Mutating a minibinder against a Skermanella GDSL family lipase

Target sequence (possibly a single domain of the lipase): MVVFGDSLSDTGNASGGRFSNGPVWVEHVARHLDLAVEPSSSGGTNHAYGGARAHDPGSPHNLRAQADGFLAEEPDRETMGRTLFVVFGGANDLLGGFSGQDPIVLAMNAVRVLGSIADDLASAGAGAILVPNLPDLAKVPAVRQYGPSLGLIATRTTLGFNQALEQTLAGVDSRQGGHVIRLDLHALVERVFDDPGVLGVADVNLSDPCVNGGRACANPDRHIFWDQVHPTAFGHARLGRAAIDLIEVSRLRSDP

Starting binder, 63 residues: MTKKQKYNVLKQFLSLMKVANEEEKKELKQAMFDFFGPEYISAFHTIEELEKIVEKYKKENGL

Modelled complex:
Amino acid sequence: MVVFGDSLSDTGNASGGRFSNGPVWVEHVARHLDLAVEPSSSGGTNHAYGGARAHDPGSPHNLRAQADGFLAEEPDRETMGRTLFVVFGGANDLLGGFSGQDPIVLAMNAVRVLGSIADDLASAGAGAILVPNLPDLAKVPAVRQYGPSLGLIATRTTLGFNQALEQTLAGVDSRQGGHVIRLDLHALVERVFDDPGVLGVADVNLSDPCVNGGRACANPDRHIFWDQVHPTAFGHARLGRAAIDLIEVSRLRSDP
Amino acid sequence: MTKKQKYNVLKQFLSLMKVANEEEKKELKQAMFDFFGPEYISAFHTIEELEKIVEKYKKENGL
Repeated sequence: MVVFGDSLSDTGNASGGRFSNGPVWVEHVARHLDLAVEPSSSGGTNHAYGGARAHDPGSPHNLRAQADGFLAEEPDRETMGRTLFVVFGGANDLLGGFSGQDPIVLAMNAVRVLGSIADDLASAGAGAILVPNLPDLAKVPAVRQYGPSLGLIATRTTLGFNQALEQTLAGVDSRQGGHVIRLDLHALVERVFDDPGVLGVADVNLSDPCVNGGRACANPDRHIFWDQVHPTAFGHARLGRAAIDLIEVSRLRSDP
Repeated sequence: MTKKQKYNVLKQFLSLMKVANEEEKKELKQAMFDFFGPEYISAFHTIEELEKIVEKYKKENGL
């Protein structure tokens, strides 16, 4: 399994560890498929780097640079055809709330880059390319603390990003023969916030970070947020399950 | 929040309004009014009037 991403998928590249209190969602997917997902800094195939943006000219760690570094190794088409790729980015592009950049430009640049990565992977013979969209970024504690006006900016920017991403990935599939698996993470998170009972356990905190003021909460397995922006291991396991179910449905459609 | 940060947020509201439908524009205008305050804008300002007000804020604060 080859991963391009940010802190939501990083297993050791940026800080030597995870941006959560346990396994991240790609580790659940890798375990289910009996695949390795070791960080690229340790010789593995997980290139995800904490804080990475999709569009970040001049940065050595953006998702385009991650994909370029992988493709520069010139992997053979047979290996590409048997490989699951994950392309998950854009959250850090949009979270620049005081940057002064136009949110439409931020979203469109990020989507253009993510689409170009998916297109290049498909052209190189990629078997399956899993691309999540973004959850409503207004839900993260870091955004919520600034009140409903900045929350609305985050919600509208997220919706614009997700709409553009859907159209861009449909274009990639049309040109490249349908290798993109689109995970609707936005809808998944909306269902959880609308009806927390879908989590299958009682008394889940959906709003407060487990780590606050240098102290962890008493029960991280009942918090969705680990810190101001990152899911707990509990939250990651739910995302991992949704990704696994989608991958299995997509495999059944591809293997007659 | 700094005056530059506030100006940047006001620009973001304007950008989103330009691509919004009429119901979304109404919601964005209300959020912008709640953020910036009644001494600067009203809910009845046009997008063009709001652009002028934000540009005046930029100039008056040396941004």

The site consisted of a target loop, G97 to D102, and helical residues including P103, I104, S149, L150, L152, I153 and R156. The binder met it with its N-terminus and first two helices. All structures and binding outcomes here are computed predictions, and none came from an assay. Each variant was compared with the parent sequence, meaning the best design up to that point.

Carrying Q12->S, the binder was predicted to match the parent sequence, and the mutation was not kept. In helix 1, Q12 had hydrogen-bonded to the backbone of target Q101 and packed on P103 and I153. Serine retained that packing and bonded to the G97 backbone instead, suggesting that the loop can accommodate polar side chains of different lengths.

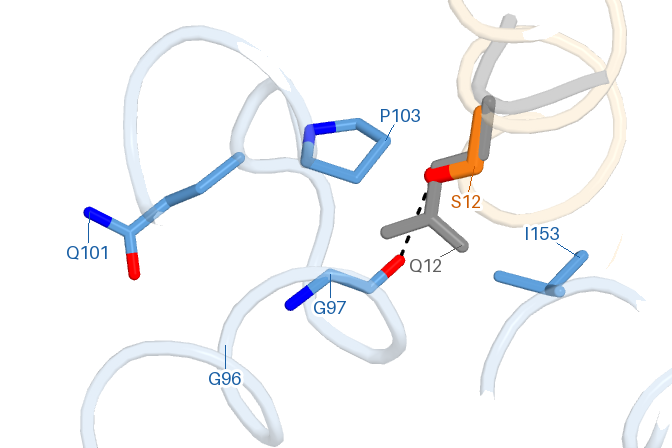
Q12->S near target G97, Q101, P103 and I153, with the old side chain gray, the new one orange and target residues blue. Here and below, any dashes link polar atoms that lie close in one sampled model; the text follows the consensus of the predictions, so the two can differ.

Following S15->N/E27->G, predicted binding was reduced. Binder S15 had hydrogen-bonded to target D102 and touched P103, while E27 in helix 2 lay against L152 and formed a salt bridge with R156. The variant had no reliable pose. Glycine cannot make that bridge and tends to loosen helices, but asparagine may have contributed too.

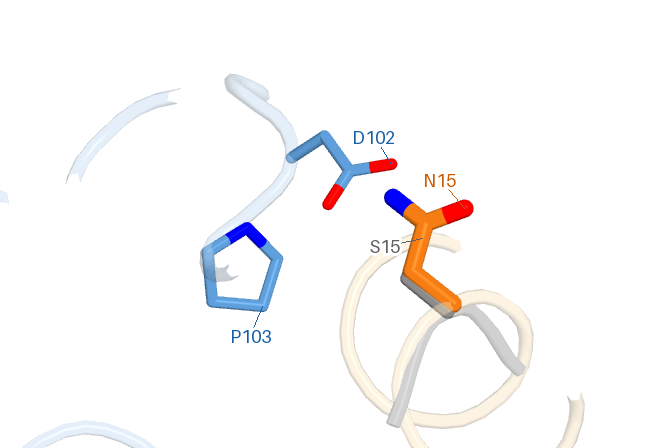
S15->N beside target D102 and P103, overlaid on the earlier design's pose.

The L16->R/E27->R/L28->M variant was also predicted to bind more weakly than the parent sequence. Binder L16 had rested on target P103, I153 and R156, and L28 on L152. No convincing pose emerged. Two new arginines near R156, one replacing its salt-bridge partner, could plausibly repel it, though the individual effects were not separated.

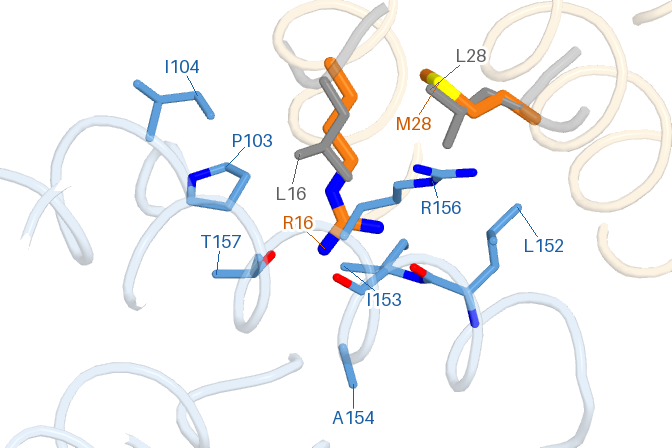
L16->R and L28->M near target P103, L152, I153 and R156, overlaid on the earlier pose.

K3->N/E60->D gave a large predicted improvement and became the parent sequence. Neither position, in binder helices 1 and 3 respectively, touched the target steadily before or after. Elsewhere, binder L16 lost its packing on target P103. The contacts do not explain the gain.

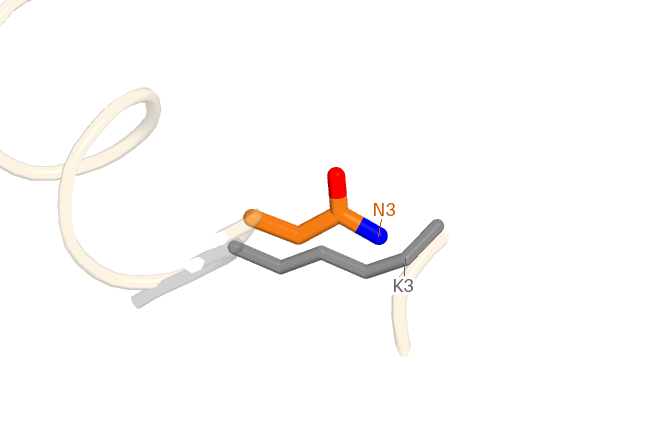
K3->N, with no target residue close enough to draw.

With N8->L, the modelled interaction was far weaker than that of the parent sequence. Binder N8 lay against target G100 and, in the starting design, had hydrogen-bonded to the F98 backbone. The leucine variant could not be placed confidently. Exposed loop backbone probably suits an amide better than a similarly sized hydrocarbon.

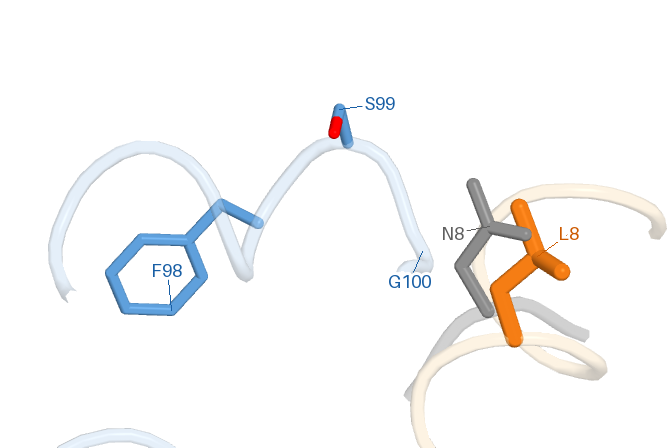
N8->L beside target F98, S99 and G100.

After K11->T/F13->D/E24->W, predicted binding fell sharply and no dependable pose remained. Binder K11 had only grazed target G100, but F13 had packed on S149 and I153, and E24 had formed a salt bridge with R156. Putting a carboxylate against isoleucine is a plausible cause, although the bulky tryptophan or the threonine could share responsibility.

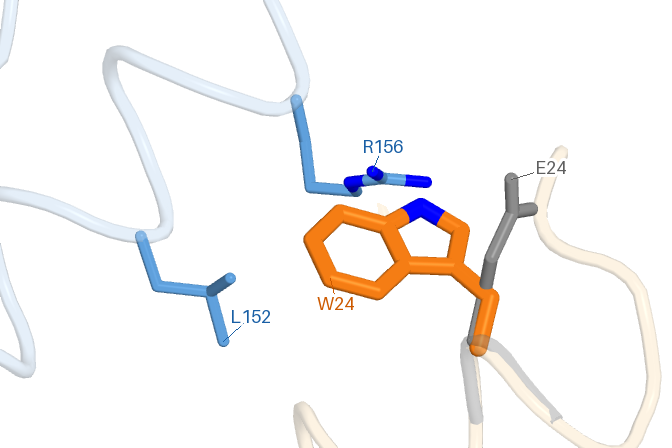
E24->W near target L152 and R156, overlaid on the earlier pose.

For M17->F/E24->Q/L28->Y, predicted binding was stronger, and this became the parent sequence. Binder position 17 had no steady target contact either way. Q24 gave up the salt bridge and only brushed target R156, while Y28 kept leucine's contact with L152 and also reached R156. An aromatic ring can lie favorably along an arginine, which may have helped, but no mutation was tested alone. Elsewhere, binder M1, Q5 and N8 gained packing on target F98, S15 lost its D102 hydrogen bond and P103 contact, and L16 left R156.

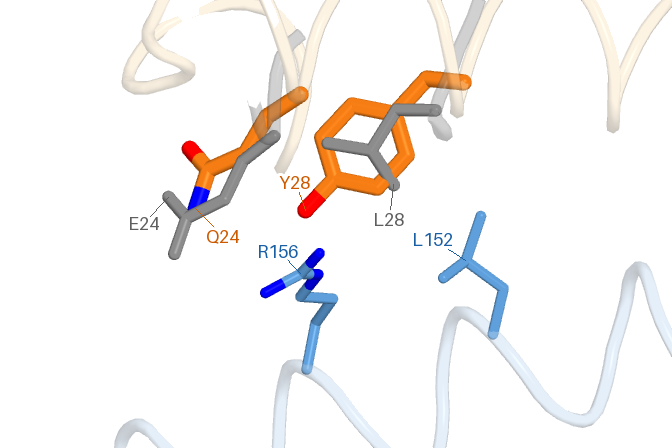
L28->Y and E24->Q beside target L152 and R156.

M1->E caused a large predicted impairment. The binder's N-terminal methionine had nestled against target F98, Y146 and L150, and glutamate left no reliable pose. This aromatic and aliphatic patch presumably favors a flexible, greasy side chain over a charge that needs water.

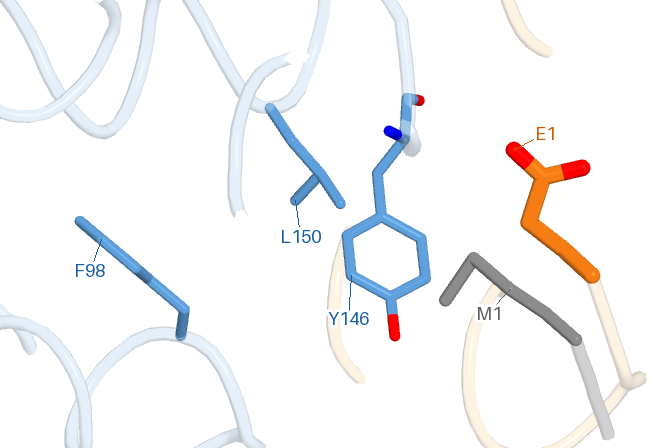
M1->E against target F98, Y146 and L150.

Carrying A31->I, the binder was predicted to interact far more weakly than the parent sequence. A31 in helix 2 had packed on target S149 and hydrogen-bonded to it through its own backbone. The variant found no convincing pose. A backbone bond requires close approach, which a larger, branched side chain probably obstructed.

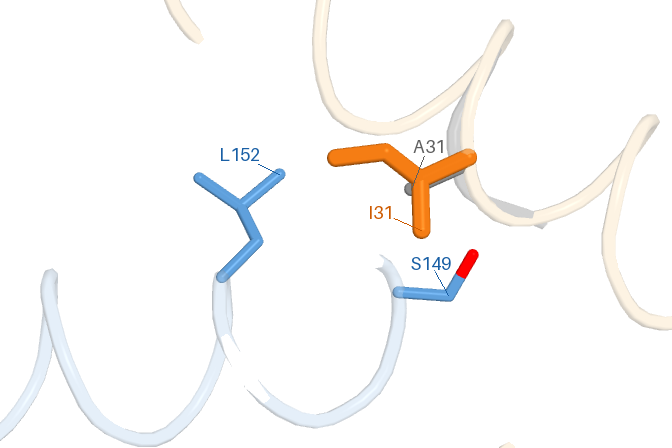
A31->I near target S149 and L152, overlaid on the earlier pose.

Following M1->Y/V19->I/A31->T, computed binding was greatly reduced, with no trustworthy pose. Tyrosine put a rigid ring where binder M1 had fitted against target F98, Y146 and L150, and isoleucine enlarged V19, which had touched I104. Threonine again introduced branching beside S149. That fits the crowding explanation, but any of the three could have mattered.

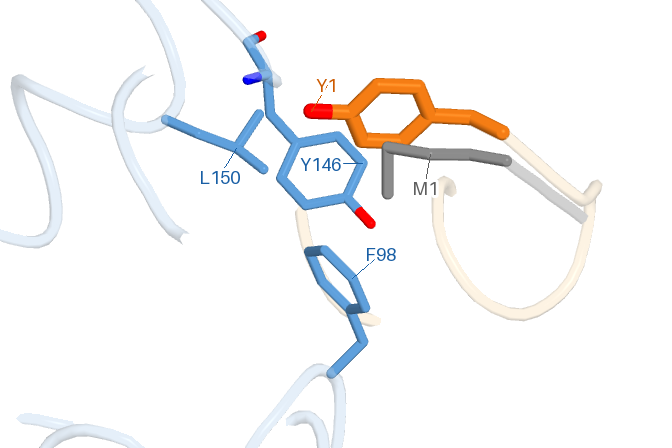
M1->Y against target F98, Y146 and L150, overlaid on the earlier pose.

The L16->A/D34->E variant had far weaker predicted binding than the parent sequence. Binder L16 now covered target P103, I104 and I153, whereas D34 only skimmed S149. No pose was reliable. Alanine probably left that hydrophobic patch underfilled, though the longer acid at 34 cannot be excluded.

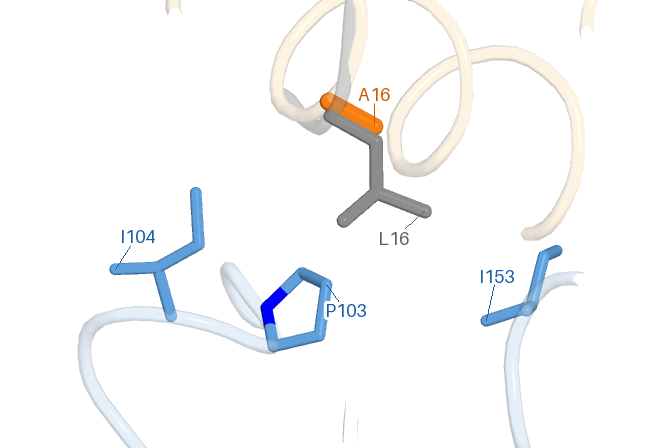
L16->A near target P103, I104 and I153, overlaid on the earlier pose.

N8->I/S15->N brought a large predicted impairment and an uncertain pose. In this parent sequence, binder N8 hydrogen-bonded to the target F98 backbone and packed along F98, S99 and G100, while S15 touched D102. Like leucine, isoleucine has no side-chain group to make that bond. S15->N had also appeared in an earlier weaker variant, so it may have added to the loss.

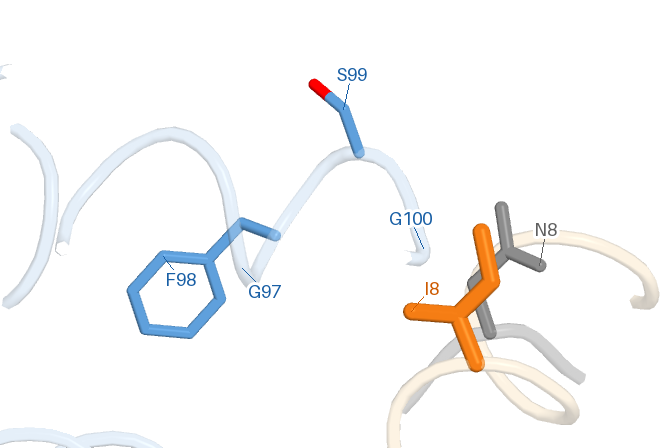
N8->I beside target G97, F98, S99 and G100.

With L16->D/A31->L, the predicted interaction was far weaker than that of the parent sequence, and no pose was convincing. Aspartate replaced the binder's hydrophobic cover for target P103, I104 and I153 with a short, charged group. Leucine added bulk at the close approach to S149. Either could account for the result.

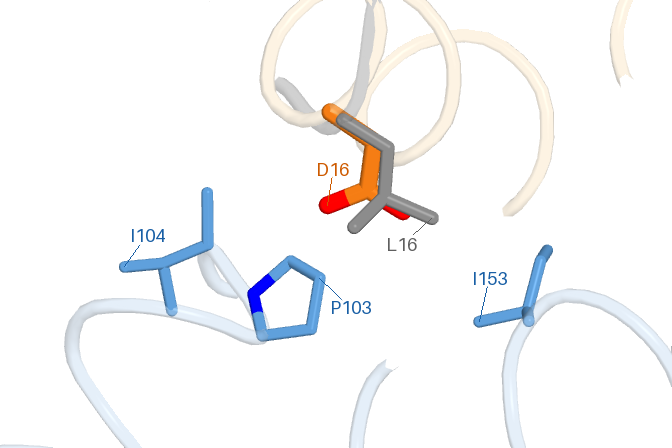
L16->D near target P103, I104 and I153, overlaid on the earlier pose.

After Y40->V, predicted binding was enhanced, and the mutation joined the parent sequence. Position 40 sat in a binder loop, where neither residue touched the target steadily. An effect on the binder's own conformation is possible, but the contacts offer no explanation.

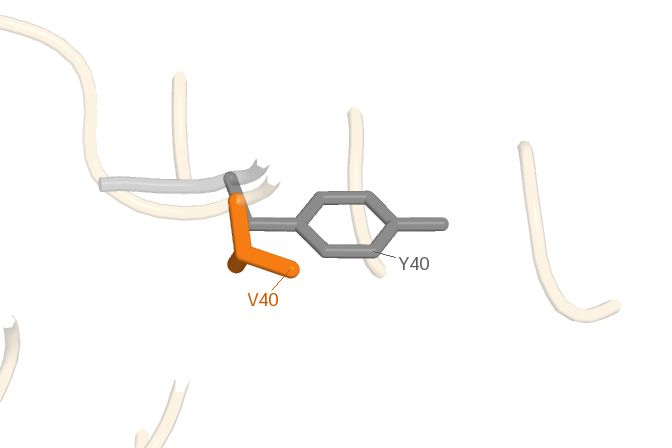
Y40->V, with no target residue close enough to draw.

For A31->G/S42->P/H45->F, predicted binding was far weaker than that of the parent sequence. Binder G31 kept the backbone hydrogen bond to target S149 but lost alanine's packing there, and binder M1 and F35 both lost contact with L150. Loop positions 42 and 45 had no steady target contact before or after. The missing methyl group may have loosened the fit, or the loop mutations may have shifted the fold.

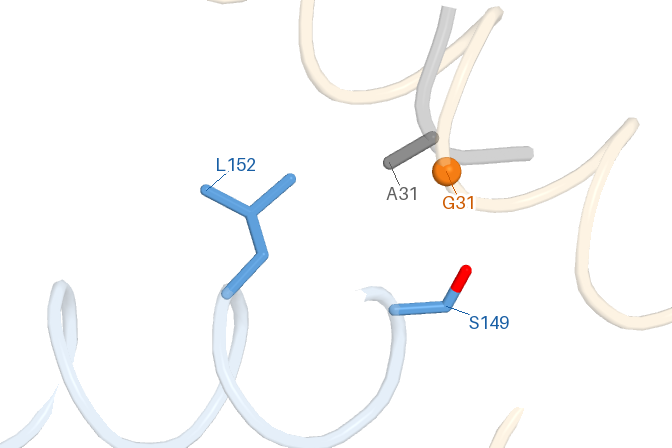
A31->G beside target S149 and L152.

The best design overall carried K3->N/M17->F/E24->Q/L28->Y/Y40->V/E60->D. It had a confidently modelled interface and was predicted to bind far better than the starting binder.

Final sequence: MTNKQKYNVLKQFLSLFKVANEEQKKEYKQAMFDFFGPEVISAFHTIEELEKIVEKYKKDNGL

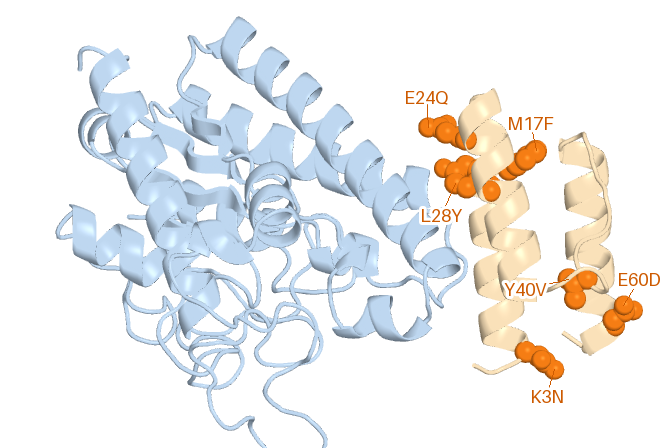
The final complex, with the target pale blue, the binder pale orange and side chains that differ from the start as orange spheres.

For this target, the predictions favor hydrophobic cover on two patches. Binder M1, V9 and F35 shared the one formed by target F98, Y146 and L150, while F13, L16 and V19 shared the one formed by P103, I104 and I153. Along the target loop, they favor polar side chains that can bond to backbone: asparagine at binder position 8, and glutamine or serine at 12. Beside target S149, they favor alanine at 31, since every variant with a larger or smaller residue there fared far worse. Near target L152 and R156, the favored arrangement was binder E27 for the salt bridge and Y28 for packing, with no need for an acid at 24.

The clearest things to avoid, each supported by a single mutation, are an acid at binder position 1, a hydrophobic replacement at 8 and branched bulk at 31. Combined mutations also argue, less directly, against charge at 13 or 16, shrinking L16 and removing E27. Positions away from the interface deserve attention too, since some predicted gains arose there for reasons the contacts did not reveal.